# Mutating a nanobody against an antibiotic biosynthesis monooxygenase

The target is an antibiotic biosynthesis monooxygenase from Hyphomicrobiales.

Target sequence: MTQTPTKITAILTAHLGKAAELRTLLVGMAPLCRAEPGNLRWDVWRDRTHGERYVLDELYKDAAAVEAHRMTSHYQSYLAKIPELAERTAWILEAVEVV

Starting nanobody, numbered sequentially along the chain: EVQLQASGGGLVQAGGSLRLSCAASGRDLDIYLIAWFRQAPGKEREFVTAIILWFDLTSYTDSVKGRFTISRDNAKNTVYLEMNSLKPEDTAVYYCATLPTGRRRVNVGRLPFDYWGQGTQVTVSS

In silico complex, binder last:
Amino acid sequence: MTQTPTKITAILTAHLGKAAELRTLLVGMAPLCRAEPGNLRWDVWRDRTHGERYVLDELYKDAAAVEAHRMTSHYQSYLAKIPELAERTAWILEAVEVV
Amino acid sequence: EVQLQASGGGLVQAGGSLRLSCAASGRDLDIYLIAWFRQAPGKEREFVTAIILWFDLTSYTDSVKGRFTISRDNAKNTVYLEMNSLKPEDTAVYYCATLPTGRRRVNVGRLPFDYWGQGTQVTVSS
Repeated sequence: MTQTPTKITAILTAHLGKAAELRTLLVGMAPLCRAEPGNLRWDVWRDRTHGERYVLDELYKDAAAVEAHRMTSHYQSYLAKIPELAERTAWILEAVEVV
Repeated sequence: EVQLQASGGGLVQAGGSLRLSCAASGRDLDIYLIAWFRQAPGKEREFVTAIILWFDLTSYTDSVKGRFTISRDNAKNTVYLEMNSLKPEDTAVYYCATLPTGRRRVNVGRLPFDYWGQGTQVTVSS
């Protein structure tokens, strides 16, 4: 069975005064997401010139792993908390040229 | 500087219950996540459960869902693991670990917890 990895990129821009709380949530989510069997990467990056903007770099072994991630209680709780903290945009991506 | 102490282990019969405690101490303590791991003889340390303290956000590995509950006591800076319906396969040394706030991290490991306490032995007999 050939696995087709699925990438998620998310951009989160903290609301005024919420950047520290957003950072705390994202850093806390990382180990929870990395413990999911189908997760290959869940990293938190911050814009070097806009300290209120964070980028999530997520990789999953296949689309089923993404579906499983979205059903976890930690993902559901995180998604419910985000509107208070940040504007969030996310994309589910397929490889075009990836090594 | 953070110090963690796991306690509350012991010997129980299958189907029994235990409550483990993870007490955090240290000057200028700023802890935002506490996790439980376990290591059975001859096996790698595995994730069991965690809580993000500011949000009371919990996660459990599948094998313990519905049987184990993580909770906290803010007044004591302590996290609890209630273990019910214990099985012989739950036998392990249980460890707690944390990720303090305010640190920038570039980790090459999958589960990059920095601060570990001594473990507490849980033995479940059939």

Every structure and binding change here is predicted by a computational model, not measured.

1. Arg110Lys, in the nanobody's CDR3 loop, scores below the starting sequence. The arginine hydrogen-bonds to the backbone of target Arg34, Asn39 and Leu40 and to the Asn39 side chain, while resting against Arg34 and Leu40. Lysine keeps the charge but offers fewer hydrogen-bond donors. That may matter in this parent sequence, though the mutant cannot be placed reliably on the target.

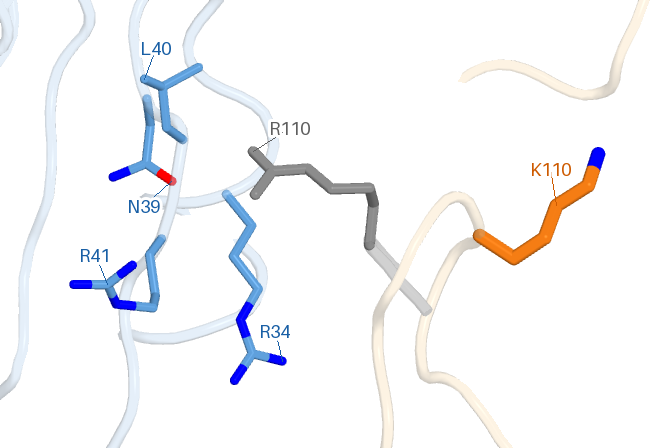
Arg110Lys overlaid on the parent's pose near target Arg34, Asn39 and Leu40, with the old side chain gray, the new one orange and target residues blue. Dashes in these pictures mark polar contacts in a single prediction; some don't hold up in repeat predictions, and the text doesn't count them.

2. Arg110Leu also underperforms in silico. A leucine side chain cannot make any of arginine's hydrogen bonds, a plausible cost, but the mutant's own contacts are uncertain.

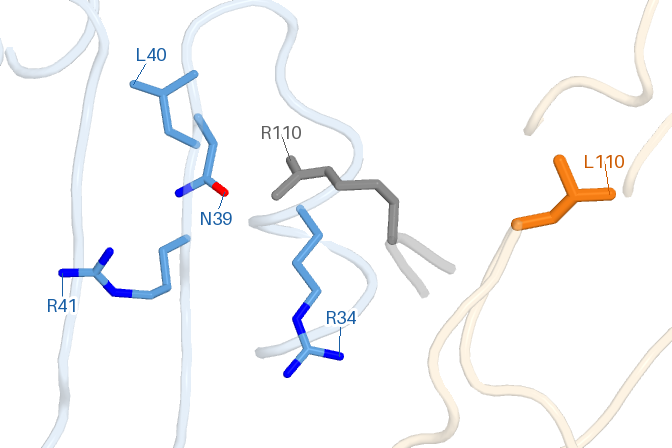
Arg110Leu overlaid on the parent's pose, beside target Arg34, Asn39 and Leu40.

3. Predicted binding is weaker for Gly102Lys/Phe113Tyr. In the parent's CDR3, Gly102 has no stable target contact and Phe113 lies against target Pro31. Lysine could restrict the loop, or tyrosine's hydroxyl could suit a nonpolar contact poorly, but there is no dependable structure to tell these apart.

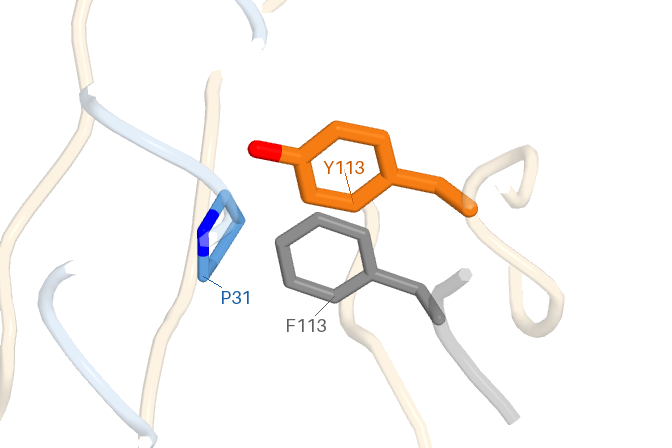
Phe113Tyr beside target Pro31.

4. Leu33Arg, in CDR1, gives a poorer predicted binder. The leucine sits against target Gly28, where the absence of a side chain exposes the helix surface. A long, charged arginine may fit badly there, although its position is unresolved.

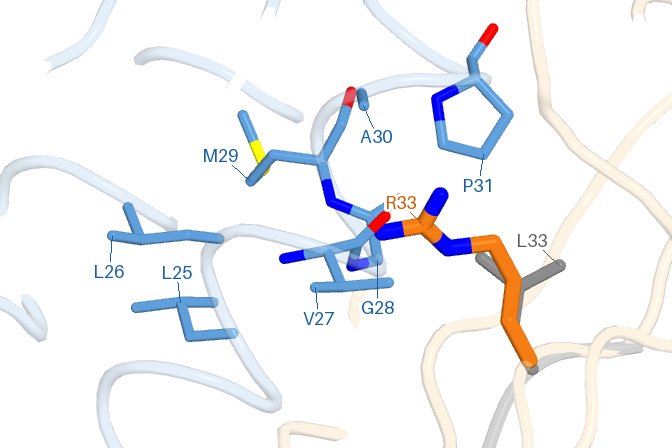
Leu33Arg overlaid on the parent's pose, along target residues Leu25 to Pro31.

5. Arg104Gln/Phe113Trp scores about level with the parent sequence and is not kept. Glutamine removes a positive charge close to target Arg46, and tryptophan preserves the contact with target Pro31. Meanwhile, binder Tyr32 loses target Thr24, and binder Arg110 loses target Leu40. Gains and losses may cancel.

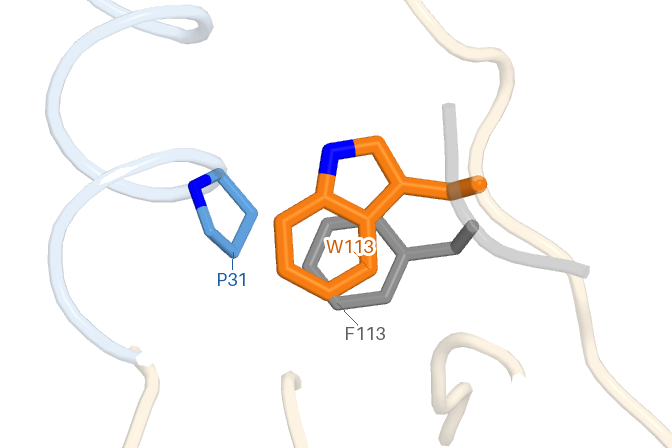
Phe113Trp at target Pro31, with the parent overlaid on the mutant's pose.

6. Ser59Ile/Leu111Tyr scores below the parent sequence. Ser59, in CDR2, touches target Leu32 and hydrogen-bonds to target His74, while Leu111, in CDR3, meets target Arg34 and Ala35. Isoleucine lacks serine's hydroxyl and both replacements add bulk. Either mutation could be responsible, and the model settles on no clear binding mode.

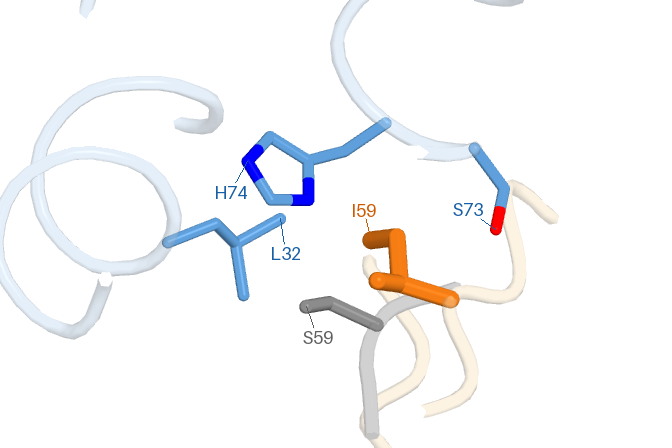
Ser59Ile near target Leu32, Ser73 and His74.

7. Tyr32Val outperforms the starting nanobody by a wide margin in silico and becomes the parent sequence. This CDR1 position trades contacts with target Thr24 and Gly28 for one with Val27. Elsewhere, binder Trp54 leaves target Thr24 and hydrogen-bonds to Glu21, binder Phe55 reaches target Leu85, and binder Leu111 loses target Ala35. The compact, nonpolar valine may let the neighboring CDR2 loop settle more favorably against the helices.

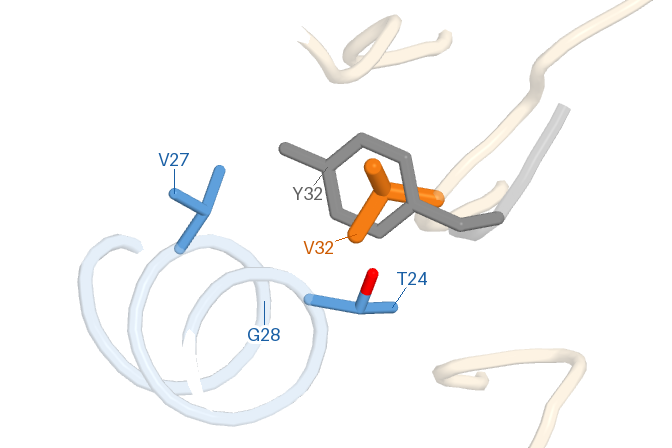
Tyr32Val facing target Thr24, Val27 and Gly28.

8. With Phe55Ile, predicted binding is much weaker. The CDR2 phenylalanine spans target Thr24, Leu25, Lys81 and Leu85, bridging helical segments. A shorter, branched isoleucine probably cannot cover the same surface, though the mutant's placement is too uncertain to confirm this.

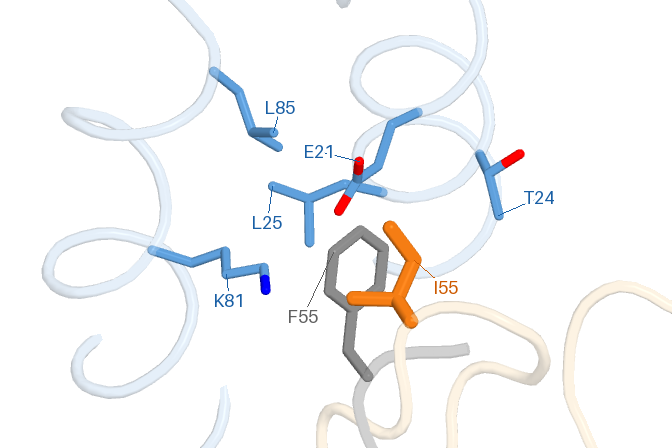
Phe55Ile among target Thr24, Leu25, Lys81 and Leu85.

9. Arg110Ser/Pro112Leu is a far poorer predicted binder. Serine retains none of arginine's hydrogen bonds to target Arg34, Asn39 and Leu40. Leucine lies against target Pro31 and Arg34, where proline only grazed Arg34. The lost bonds, a loop loosened by removing proline, or both could outweigh that added contact.

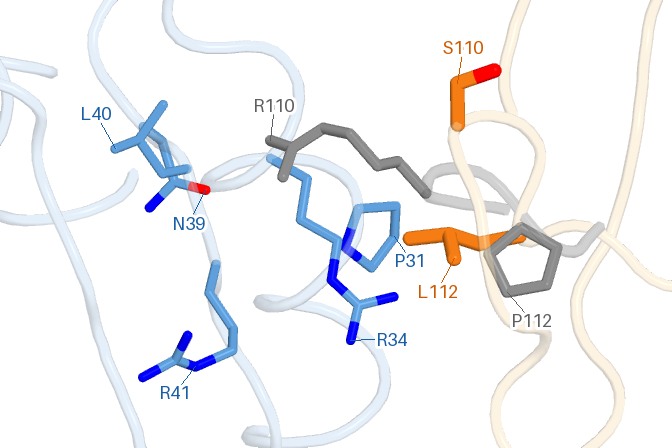
Arg110Ser/Pro112Leu with target Pro31, Arg34, Asn39 and Leu40.

10. Phe113Leu underperforms the parent sequence in silico. Both side chains contact target Pro31, so the difference may lie in the quality of that contact: an aromatic face often pairs especially well with a proline ring.

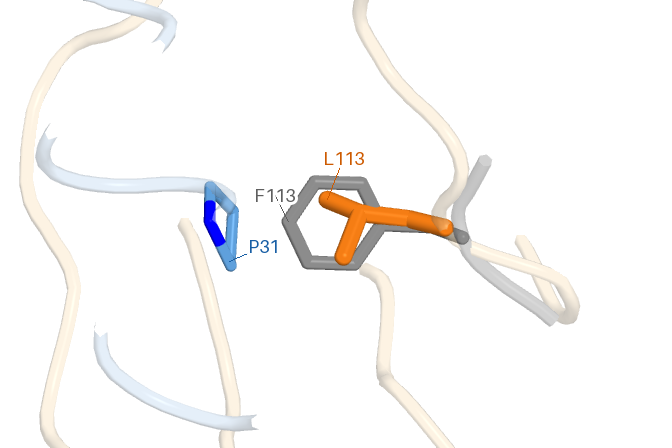
Phe113Leu next to target Pro31.

11. Predicted binding is stronger with Arg104Thr, which is carried forward. The CDR3 arginine sits near target Arg46, whereas the neutral threonine just brushes target Arg23. Relief of charge repulsion is a likely reason. The earlier glutamine also removes this charge, but its companion mutation may mask any benefit.

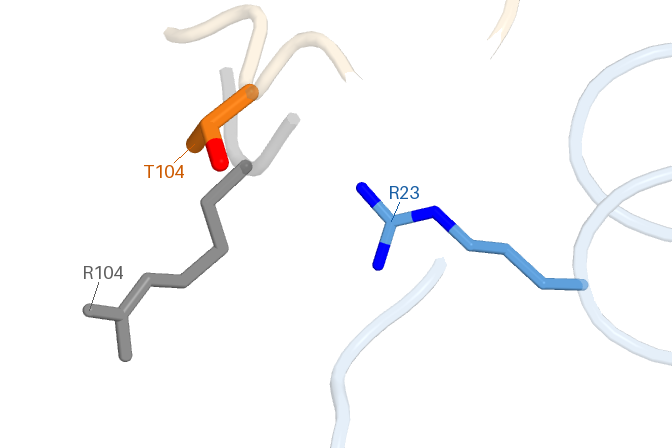
Arg104Thr near target Arg23.

12. Trp54Leu/Leu57Ile scores above the parent sequence, and both CDR2 mutations are kept. Position 54 gives up its packing and hydrogen bond with target Glu21 to rest on Thr24. Position 57 keeps target His74 and Ser77 but loses Met29, Tyr78 and Lys81. These sparser contacts do not explain the gain, and neither mutation can be credited alone.

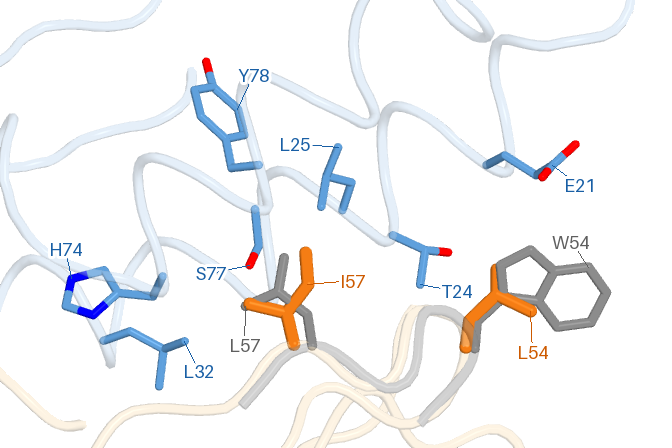
Trp54Leu/Leu57Ile with target Glu21, Thr24, His74, Ser77 and Tyr78.

13. Arg105Pro/Arg110Lys scores far below the parent sequence. Position 105 loses a glancing contact with target Val27, and lysine fails to keep the hydrogen bonds to target Arg34, Asn39 and Leu40. Proline may also distort CDR3 by constraining its backbone. This mutant alone cannot separate those effects.

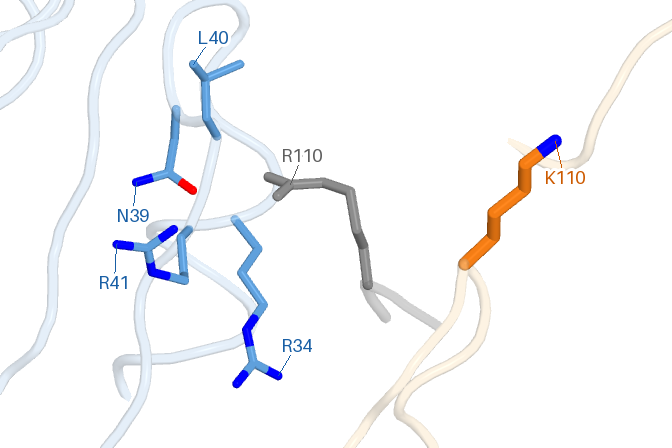
Arg110Lys, from the double mutant, near target Arg34, Asn39 and Leu40.

14. Arg103Leu/Val108Lys leaves predicted binding essentially unchanged, so the parent sequence stays. Position 103 only skims target Arg23 with either side chain, and position 108 has no lasting target contact before or after. Both CDR3 sites appear peripheral.

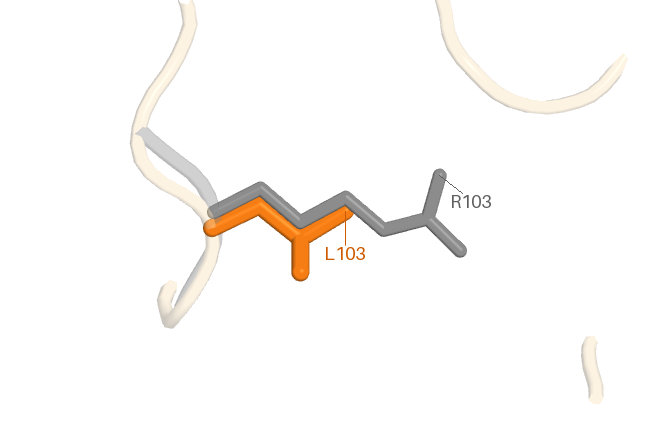
Arg103Leu, with no target residue close enough to draw.

15. Arg110Lys, now alone on the current parent sequence, scores about the same and is not adopted. The hydrogen bonds to target Arg34, Asn39 and Leu40 disappear, as does the contact between binder Leu111 and target Pro31, so the contacts do not account for the tie. Arginine's value seems to depend on the surrounding sequence. The comparison also implicates Arg105Pro, alone or combined with lysine, in mutant 13's large drop.

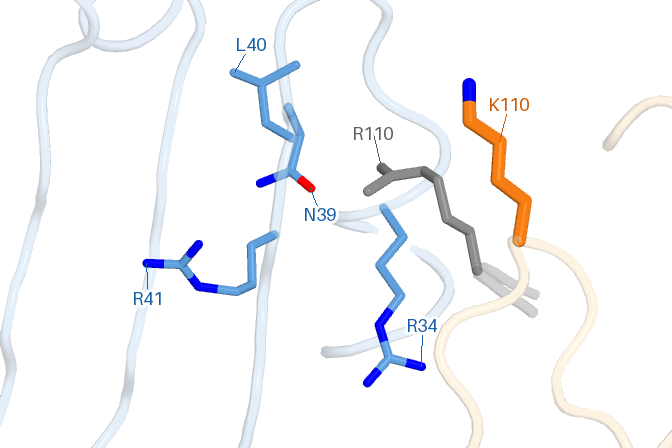
Arg110Lys as a single mutation, beside target Arg34, Asn39 and Leu40.

16. Thr101Leu performs on a par with the parent sequence in silico and is left behind. Leucine at this CDR3 site presses against target Arg23 and Thr24, which threonine scarcely reaches. Extra nonpolar contact with these polar residues apparently adds little.

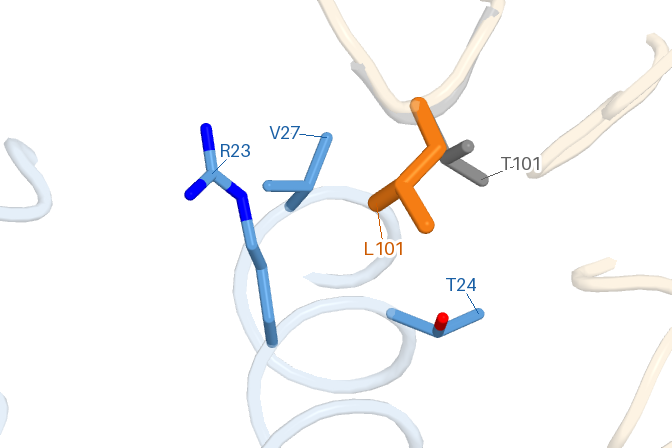
Thr101Leu facing target Arg23, Thr24 and Val27.

17. Val108Lys/Pro112Tyr is a better predicted binder and becomes the parent sequence. Neither new side chain contacts the target consistently. Binder Phe47 loses target Leu32, binder Leu111 loses target Pro31, and the backbone of binder Arg110 loses its hydrogen bond to target Arg34. The contacts leave the gain unexplained. Val108Lys also appears in the neutral mutant 14, which hints at a role for Pro112Tyr, but neither is tested alone.

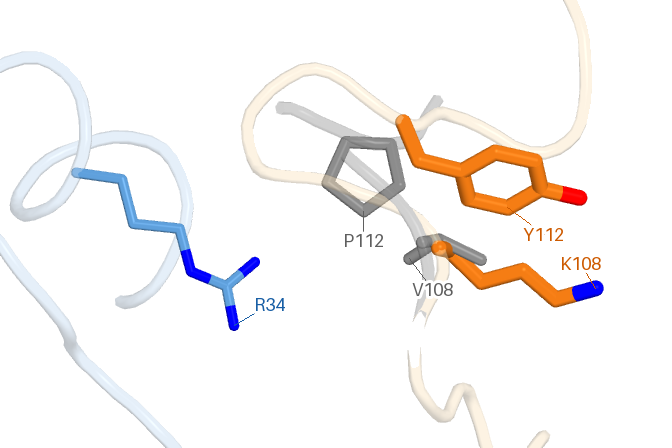
Val108Lys/Pro112Tyr shown with target Arg34.

18. Predicted binding is weaker for Val32Leu/Ser59Asn. The new leucine keeps target Val27 and adds Thr24 and Gly28. Asparagine keeps serine's contacts and adds a hydrogen bond to the backbone of target Leu32. Binder Leu33 and Ile57 also gain target Gly28 and Met29, respectively. More contact does not help here. The leucine touches the same residues as the original tyrosine, suggesting that bulk there is unfavorable, though asparagine could also be responsible.

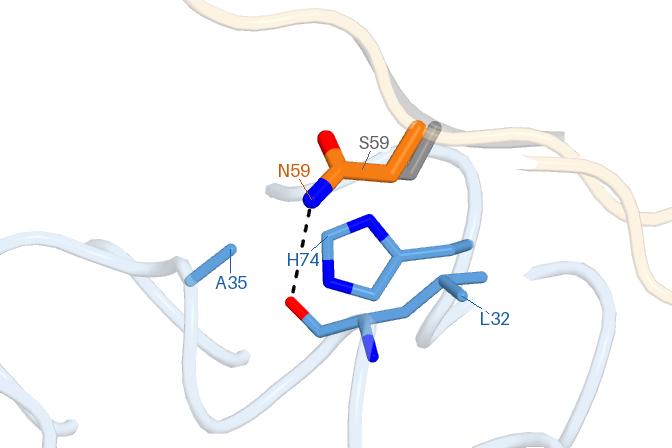
Ser59Asn near target Leu32, Ala35 and His74.

The best design overall is mutant 17, which carries Tyr32Val/Trp54Leu/Leu57Ile/Arg104Thr/Val108Lys/Pro112Tyr. It scores far above the starting nanobody, and its interface is predicted with confidence.

Final sequence: EVQLQASGGGLVQAGGSLRLSCAASGRDLDIVLIAWFRQAPGKEREFVTAIILLFDITSYTDSVKGRFTISRDNAKNTVYLEMNSLKPEDTAVYYCATLPTGRTRVNKGRLYFDYWGQGTQVTVSS

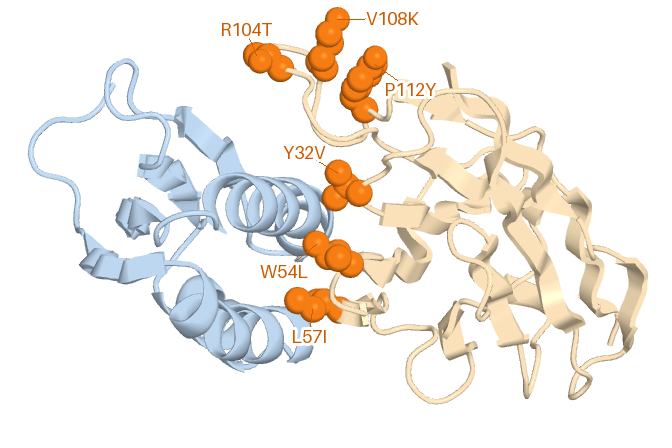
The final complex, with the target pale blue, the binder pale orange and side chains that differ from the start as orange spheres.

Against this target, the predictions favor a binder that covers the helices with mostly nonpolar side chains of suitable size. A compact valine at binder position 32, against target Val27, gives the clearest gain. Aromatic rings are preferred at position 55, spanning target Thr24, Leu25, Lys81 and Leu85, and at 113, on target Pro31. Binder Leu54 and Ile57 are favored as a pair, while Leu33, Phe47 and Ile52 complete the nonpolar surface, the last two untested.

For polar contacts, the best design keeps a small hydrogen-bonding serine at binder position 59, facing target His74, and an arginine at 110, reaching the backbone of target Arg34, Asn39 and Leu40. No replacement tried improves on that arginine, although lysine ties it in one later parent. The predictions also favor a neutral threonine at binder position 104 and the Lys108/Tyr112 pair, despite their having little direct contact.

The binder changes to avoid, by these predictions, are swapping the rings at 55 or 113 for smaller aliphatic side chains, placing arginine at 33 or near target Arg46, and probably adding bulk at 32 or proline at 105. Extra contacts alone are a poor guide to stronger predicted binding.